Q: The target is the Antitoxin SocA-like Panacea domain-containing protein from Brevibacterium.

Target sequence: MSGAAASVGLTGEFERGTMVQTNAHDVANYILKKTGRIQAIKLQKLCYLAQGWSLAWLRGPLFNDEIRAWRYGPVVYSLYQEHRGLHYLEEWTHGNPDDSHLSADQKKIIDAVIQQNAHKGGLDLVCETHSHEIWKTKFEEAEPSRRGYEVLTVEDIRKEFDRLDDELMKATS

Starting minibinder: MSEEIREKLEELMETLFGGDKRFKKGNYRLEVNEDGKVKVYTTDPNMSDEDLDELKQLLQEAYDKLQ

Here is the predicted structure of the unmutated complex.
Amino acid sequence: MSGAAASVGLTGEFERGTMVQTNAHDVANYILKKTGRIQAIKLQKLCYLAQGWSLAWLRGPLFNDEIRAWRYGPVVYSLYQEHRGLHYLEEWTHGNPDDSHLSADQKKIIDAVIQQNAHKGGLDLVCETHSHEIWKTKFEEAEPSRRGYEVLTVEDIRKEFDRLDDELMKATS
Amino acid sequence: MSEEIREKLEELMETLFGGDKRFKKGNYRLEVNEDGKVKVYTTDPNMSDEDLDELKQLLQEAYDKLQ
């Protein structure tokens, strides 16, 4: 343990290779238990942001559920299928009832995303995700017939959040 | 709904369409019922149910903040 210098980057990568793979429903359930009642569109943006920061900081996805580029920002499609037509969500019944499928590091990422973003309005989060280059490429620059159907791949999201992380490091240095 | 609030919601809706040339303000009508729920009626054949669902959420949030 005193040789902790080996653990930050290398431990993260080894742990990422053995990390429990969860799905978006488990993440949604965890978020709602922490936030309580929130707008459905806010839940969607928190899940997207959690996936992105997991890719940037843990070097692995939280979930493999498909994220699509919709008019009002990225949407986790499997979650939308369960909440369509609802404005607010209080609980998520499709995830595991406890958080045992999330690692401690995954929970830290999700908690940080909640702390930084859950106070923002739905419109604010939409505008922030509209500024992401991957959304512009997959929605604004897409052929009109493809709008709403283009997927933000894990690699797309990783590259975007690596860029955002680099910008944060420059702003704080 | 007051005219001032209606104008603000209509301005937000225009912003949310992001300059989409197919958006015509006259194809949309906004109402608020007695419970404070925003209703959106549209004749736009290209407005998907998914787009409308999310538009209603954003307009509802804005209306609630103006109260």

A: All structures and outcomes here are computed predictions, with no experimental check.

Q: What verdict would you give the binder substitution E50L?

A: Unfavourable; predicted binding goes down. E50, on helix 2, rests against target W70 and Y80. Leucine might seem suited to those rings, but the mutant has no reliable pose to explain the loss.

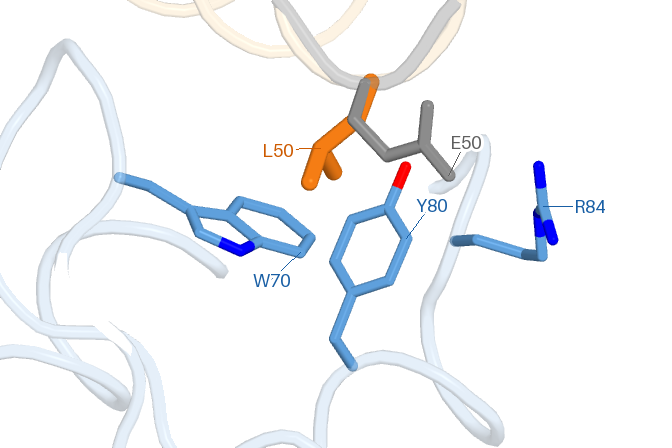
E50L overlaid on the earlier pose near target W70, Y80 and R84, with the old side chain gray, the new one orange and target residues blue. In every panel, a dashed line is a polar contact in that particular model; the text counts only contacts that most of the models share.

Q: Should E61L go into affinity maturation?

A: No; it is predicted to undermine binding severely. E61, on helix 2, touches target Q39 and G121 and hydrogen-bonds to the backbone of G122 and L123. Leucine's side chain cannot make those bonds, which may be why no convincing pose emerges.

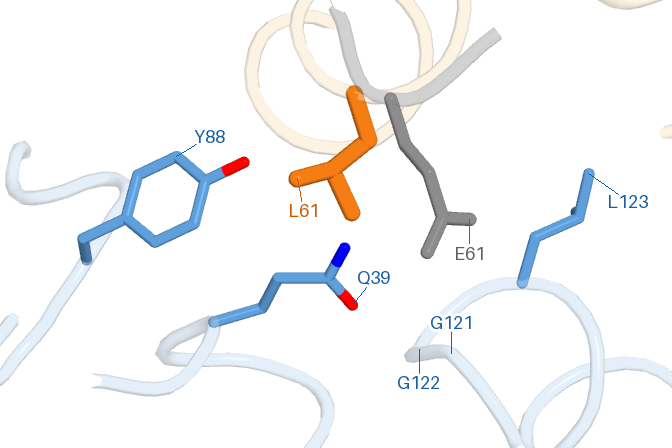
E61L near target Q39, G121, G122 and L123.

Q: What is the predicted binding consequence of E50V/E54R?

A: Decline. Besides E50's aromatic contacts, this alters E54 on helix 2, which meets target I41, W70 and Y72. The mutant's placement is uncertain, and neither substitution can be blamed alone.

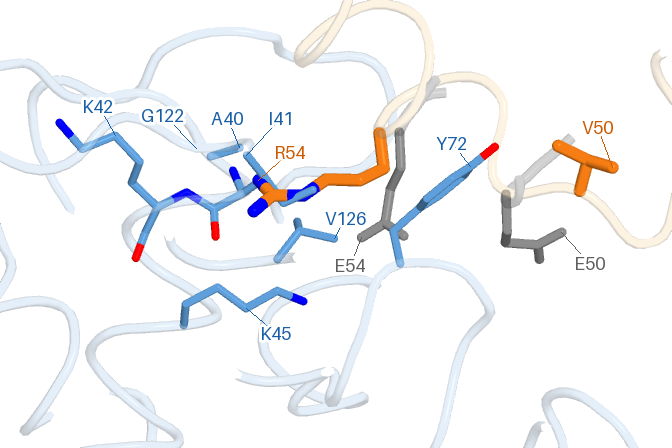
E50V/E54R overlaid on the earlier pose, with target I41, K42, K45 and Y72.

Q: What is the expected effect of K37T?

A: It is expected to enhance binding, and this becomes the working design. K37, on strand 2, grazes target H87, while threonine makes no lasting contact. Binder L16 shifts from target Y72 to L123, but the contacts do not clearly explain the gain.

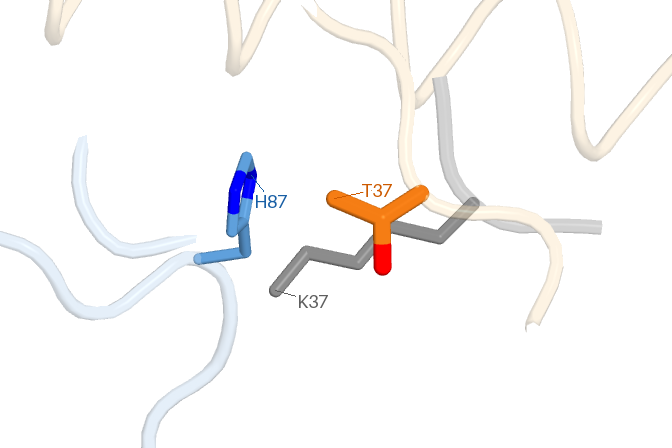
K37T near target H87.

Q: What is your verdict on N46D/E50Y?

A: Unfavourable; modelled binding falls below the working design's. Binder loop residue 46 loses its backbone hydrogen bond to target R71. Y50 keeps target W70 and Y80 and adds R84, but binder D53 loses its packing against target Y80 and its bond to G85. Those losses may outweigh the addition.

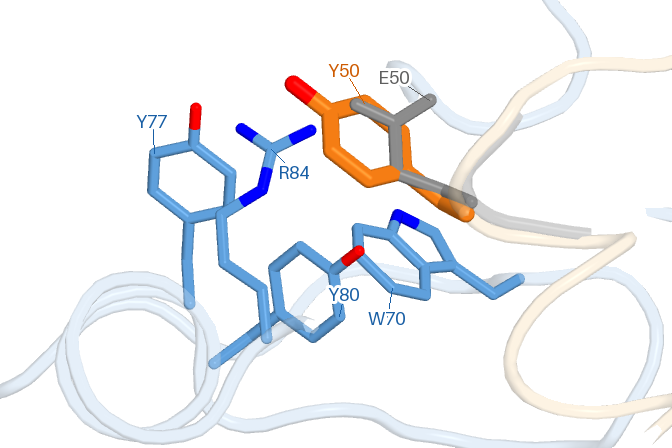
E50Y among target W70, Y77, Y80 and R84.

Q: Should L55Y be carried forward?

A: No; it seems to weaken binding in the prediction. Either side chain at this helix 2 position contacts target Y72, so the ring gains no new partner, while binder L16 loses target L123.

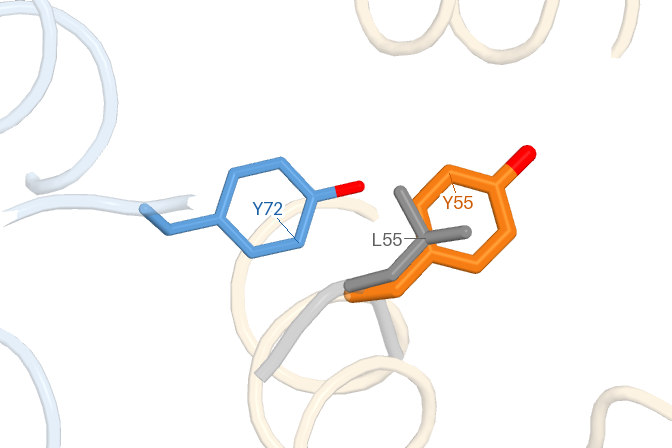
L55Y beside target Y72.

Q: Give me a verdict on predicted binding with N46D/E50F.

A: Decline. F50 contacts target W70, Y80 and now G148, and binder D51 gains a bond to target R71's backbone. Yet binder positions 46 and 53 suffer the same losses as with N46D/E50Y. Both mutants pair N46D with a ring at 50, so either could be responsible.

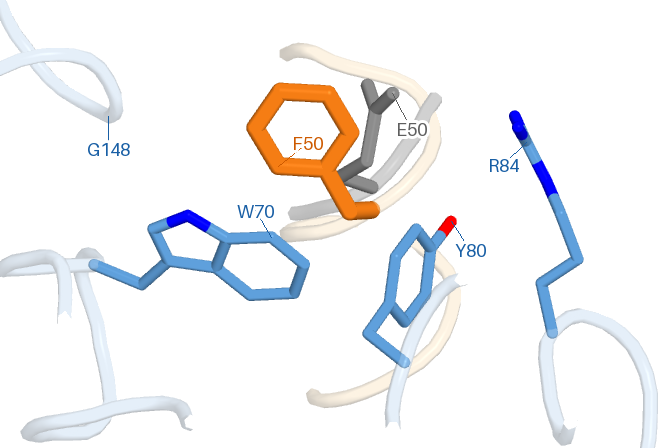
E50F among target W70, Y80, R84 and G148.

Q: What effect should I expect from Q57E?

A: Expect sharply diminished binding. On helix 2, glutamate keeps the bond to target I41's backbone and the H87 contact, but loses the Q39 bond and packing against I41. Binder D53 also loses its bond to target G85. The shapes are similar, so this site probably prefers a neutral amide, which can donate hydrogen bonds.

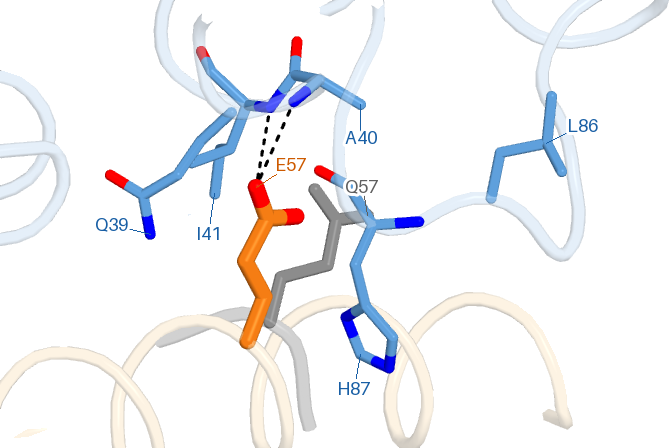
Q57E near target Q39, A40, I41 and H87.

Q: How would you judge D53E/K65H?

A: Unfavourable; computed binding drops. Both sit on helix 2. E53 keeps the hydrogen bonds to target Y80 and G85 but no longer packs against Y80, and H65 gives up a faint contact with target G121. Their effects cannot be separated.

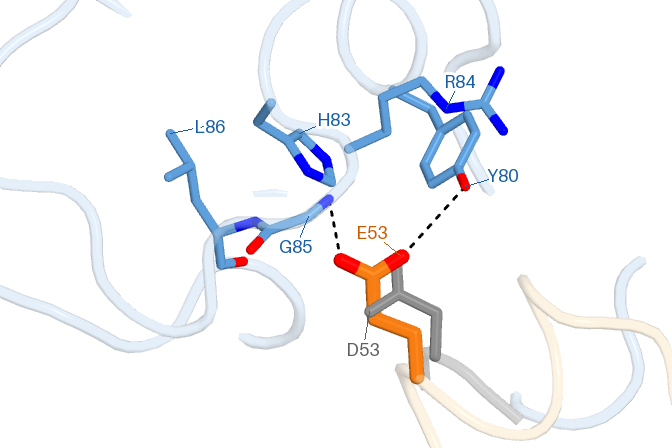
D53E near target Y80, R84 and G85.

Q: Does D53E/K56E belong in affinity maturation?

A: Yes; it is predicted to boost binding and joins K37T in the working design. E53 keeps both bonds and lies against target Y80 and R84. Position 56, also on helix 2, only brushes target H87 before and after. Added negative charge may suit the region around target R84, but neither substitution is tested alone.

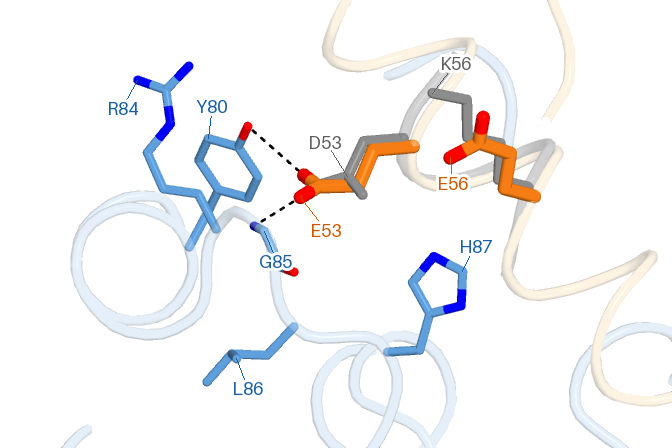
D53E/K56E near target Y80, R84, G85 and H87.

Q: What is the modelled effect of G19I on binding?

A: None. Isoleucine in this binder loop reaches target H130, whereas glycine has no stable partner. The extra contact brings no clear benefit, so the working design keeps glycine.

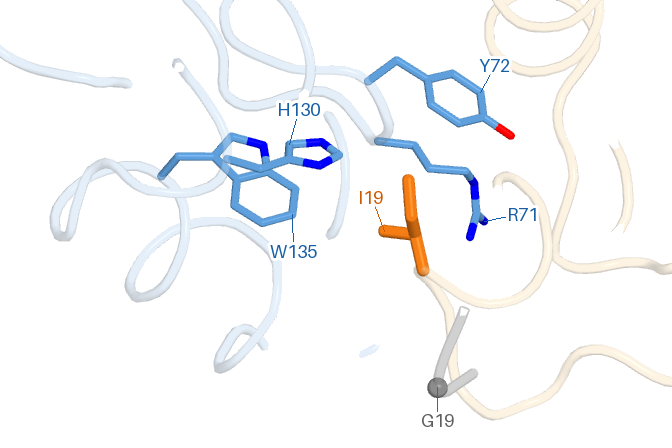
G19I, with the old binder overlaid on the new pose, near target R71, Y72, H130 and W135.

Q: What is E54F expected to do?

A: Enhance binding, according to the prediction, so it enters the working design. Phenylalanine retains target I41, W70 and Y72 and adds V75, Y80 and H83. A ring probably fills this largely aromatic pocket better than a carboxylate, even though binder N46 and D64 lose hydrogen bonds to target R71 and Y88, respectively.

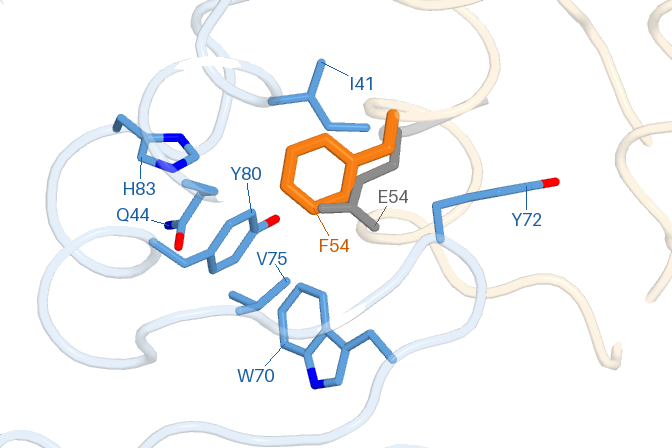
E54F among target I41, W70, Y72, V75, Y80 and H83.

Q: What verdict does L58D get?

A: Strongly unfavourable; predicted binding goes far down. L58, on helix 2, nestles among target I41, Y72, G122, L123 and V126, while aspartate retains only L123. Binder Q57 and E61 each lose a bond to the target backbone too. A short, charged side chain likely suits this hydrophobic patch poorly.

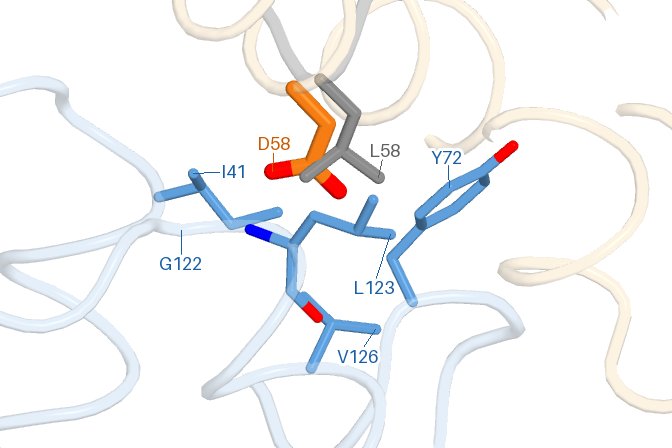
L58D among target I41, Y72, L123 and V126.

Q: Should F54L be taken forward?

A: No; it is predicted to undermine binding. Leucine holds target I41, W70 and Y72 but misses V75, Y80 and H83, and binder D51 loses its salt bridge to target R71. Hydrophobicity alone seems insufficient without the ring's reach.

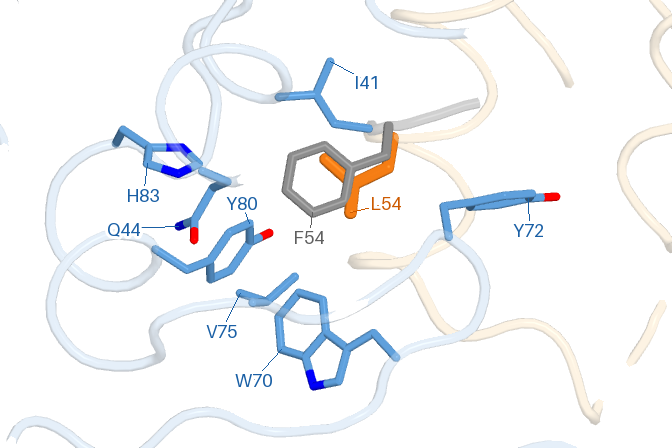
F54L among target I41, W70, Y72, V75, Y80 and H83.

Q: Which word describes predicted binding with L58F/E61Q?

A: Decline, and a steep one, with no dependable pose. Phenylalanine may crowd L58's hydrophobic site, and glutamine may accept the target's G122 and L123 backbone bonds less well than glutamate. Either or both could matter.

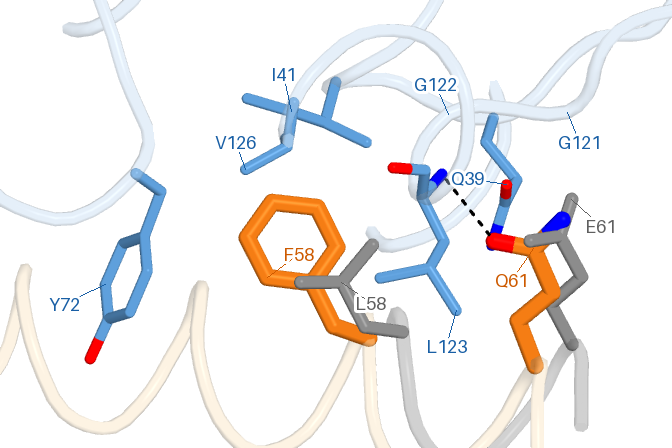
L58F/E61Q near target I41, Y72, G122, L123 and V126.

Q: Briefly, what is the expected effect of Q57F?

A: It is expected to diminish binding greatly. In the working design, Q57 hydrogen-bonds with target Q39, A40 and I41. The mutant cannot be placed reliably, plausibly because a bulky ring cannot replace the amide's bonds.

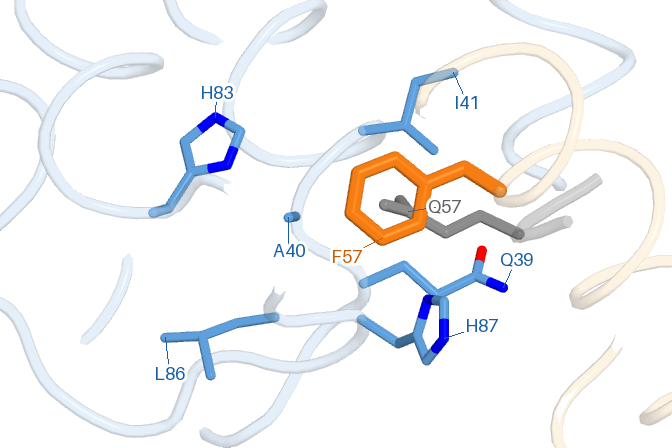
Q57F near target Q39, A40, I41 and H87.

Q: What is the verdict on E53Q/L58R?

A: Very unfavourable; modelled binding plunges and the pose is unresolved. E53 bonds to target Y80 and G85, while L58 covers the hydrophobic patch. Burying arginine's charge there is a plausible cause, echoing L58D, though E53Q may contribute.

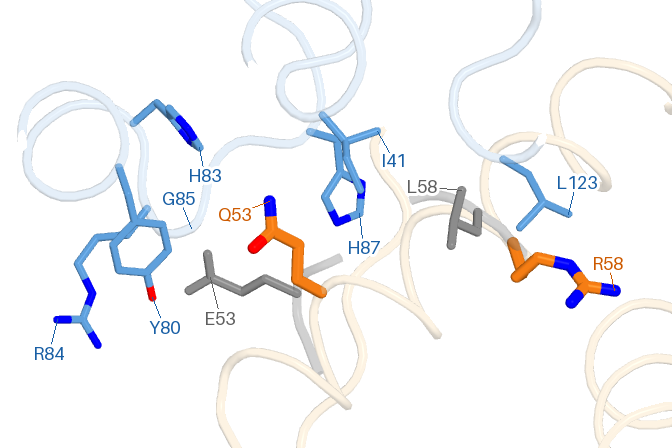
E53Q/L58R near target I41, Y80, G85 and L123.

Q: Which design is best overall?

A: The one carrying K37T/D53E/E54F/K56E. It is predicted to bind far better than the start, with a confidently modelled interface.

Final sequence: MSEEIREKLEELMETLFGGDKRFKKGNYRLEVNEDGTVKVYTTDPNMSDEDLEFLEQLLQEAYDKLQ

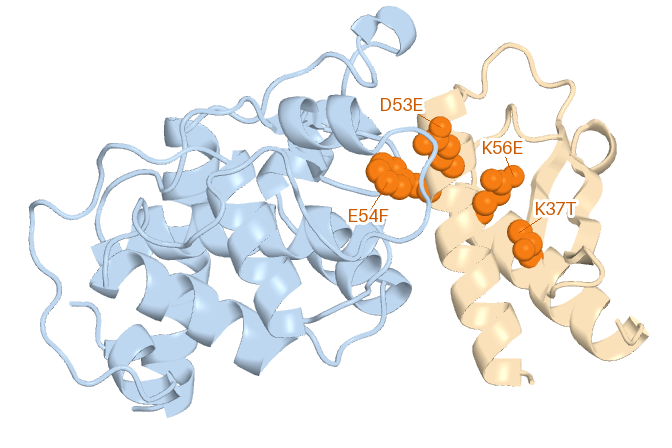
The final complex, with the target pale blue, the binder pale orange and side chains that differ from the start as orange spheres.

Q: What does this target want from a binder?

A: The predictions favour an interface carried by binder helix 2, with a hydrophobic centre. Phenylalanine at 54 fills the pocket around target W70 and Y80, and leucine at 58 covers the patch around target L123 and V126. Polar anchors complete it: glutamine at 57 and glutamate at 61 bond to the target backbone, while an acidic residue at 53 reaches target Y80 and G85.

At the edges, the predictions favour threonine at 37, glutamates at 53 and 56 as a pair, and keeping N46, E50 and L55. They argue against charge at 58, shrinking F54 to leucine, and replacing Q57 or E61. Extra peripheral contacts do not by themselves improve predicted binding, particularly when existing hydrogen bonds are lost.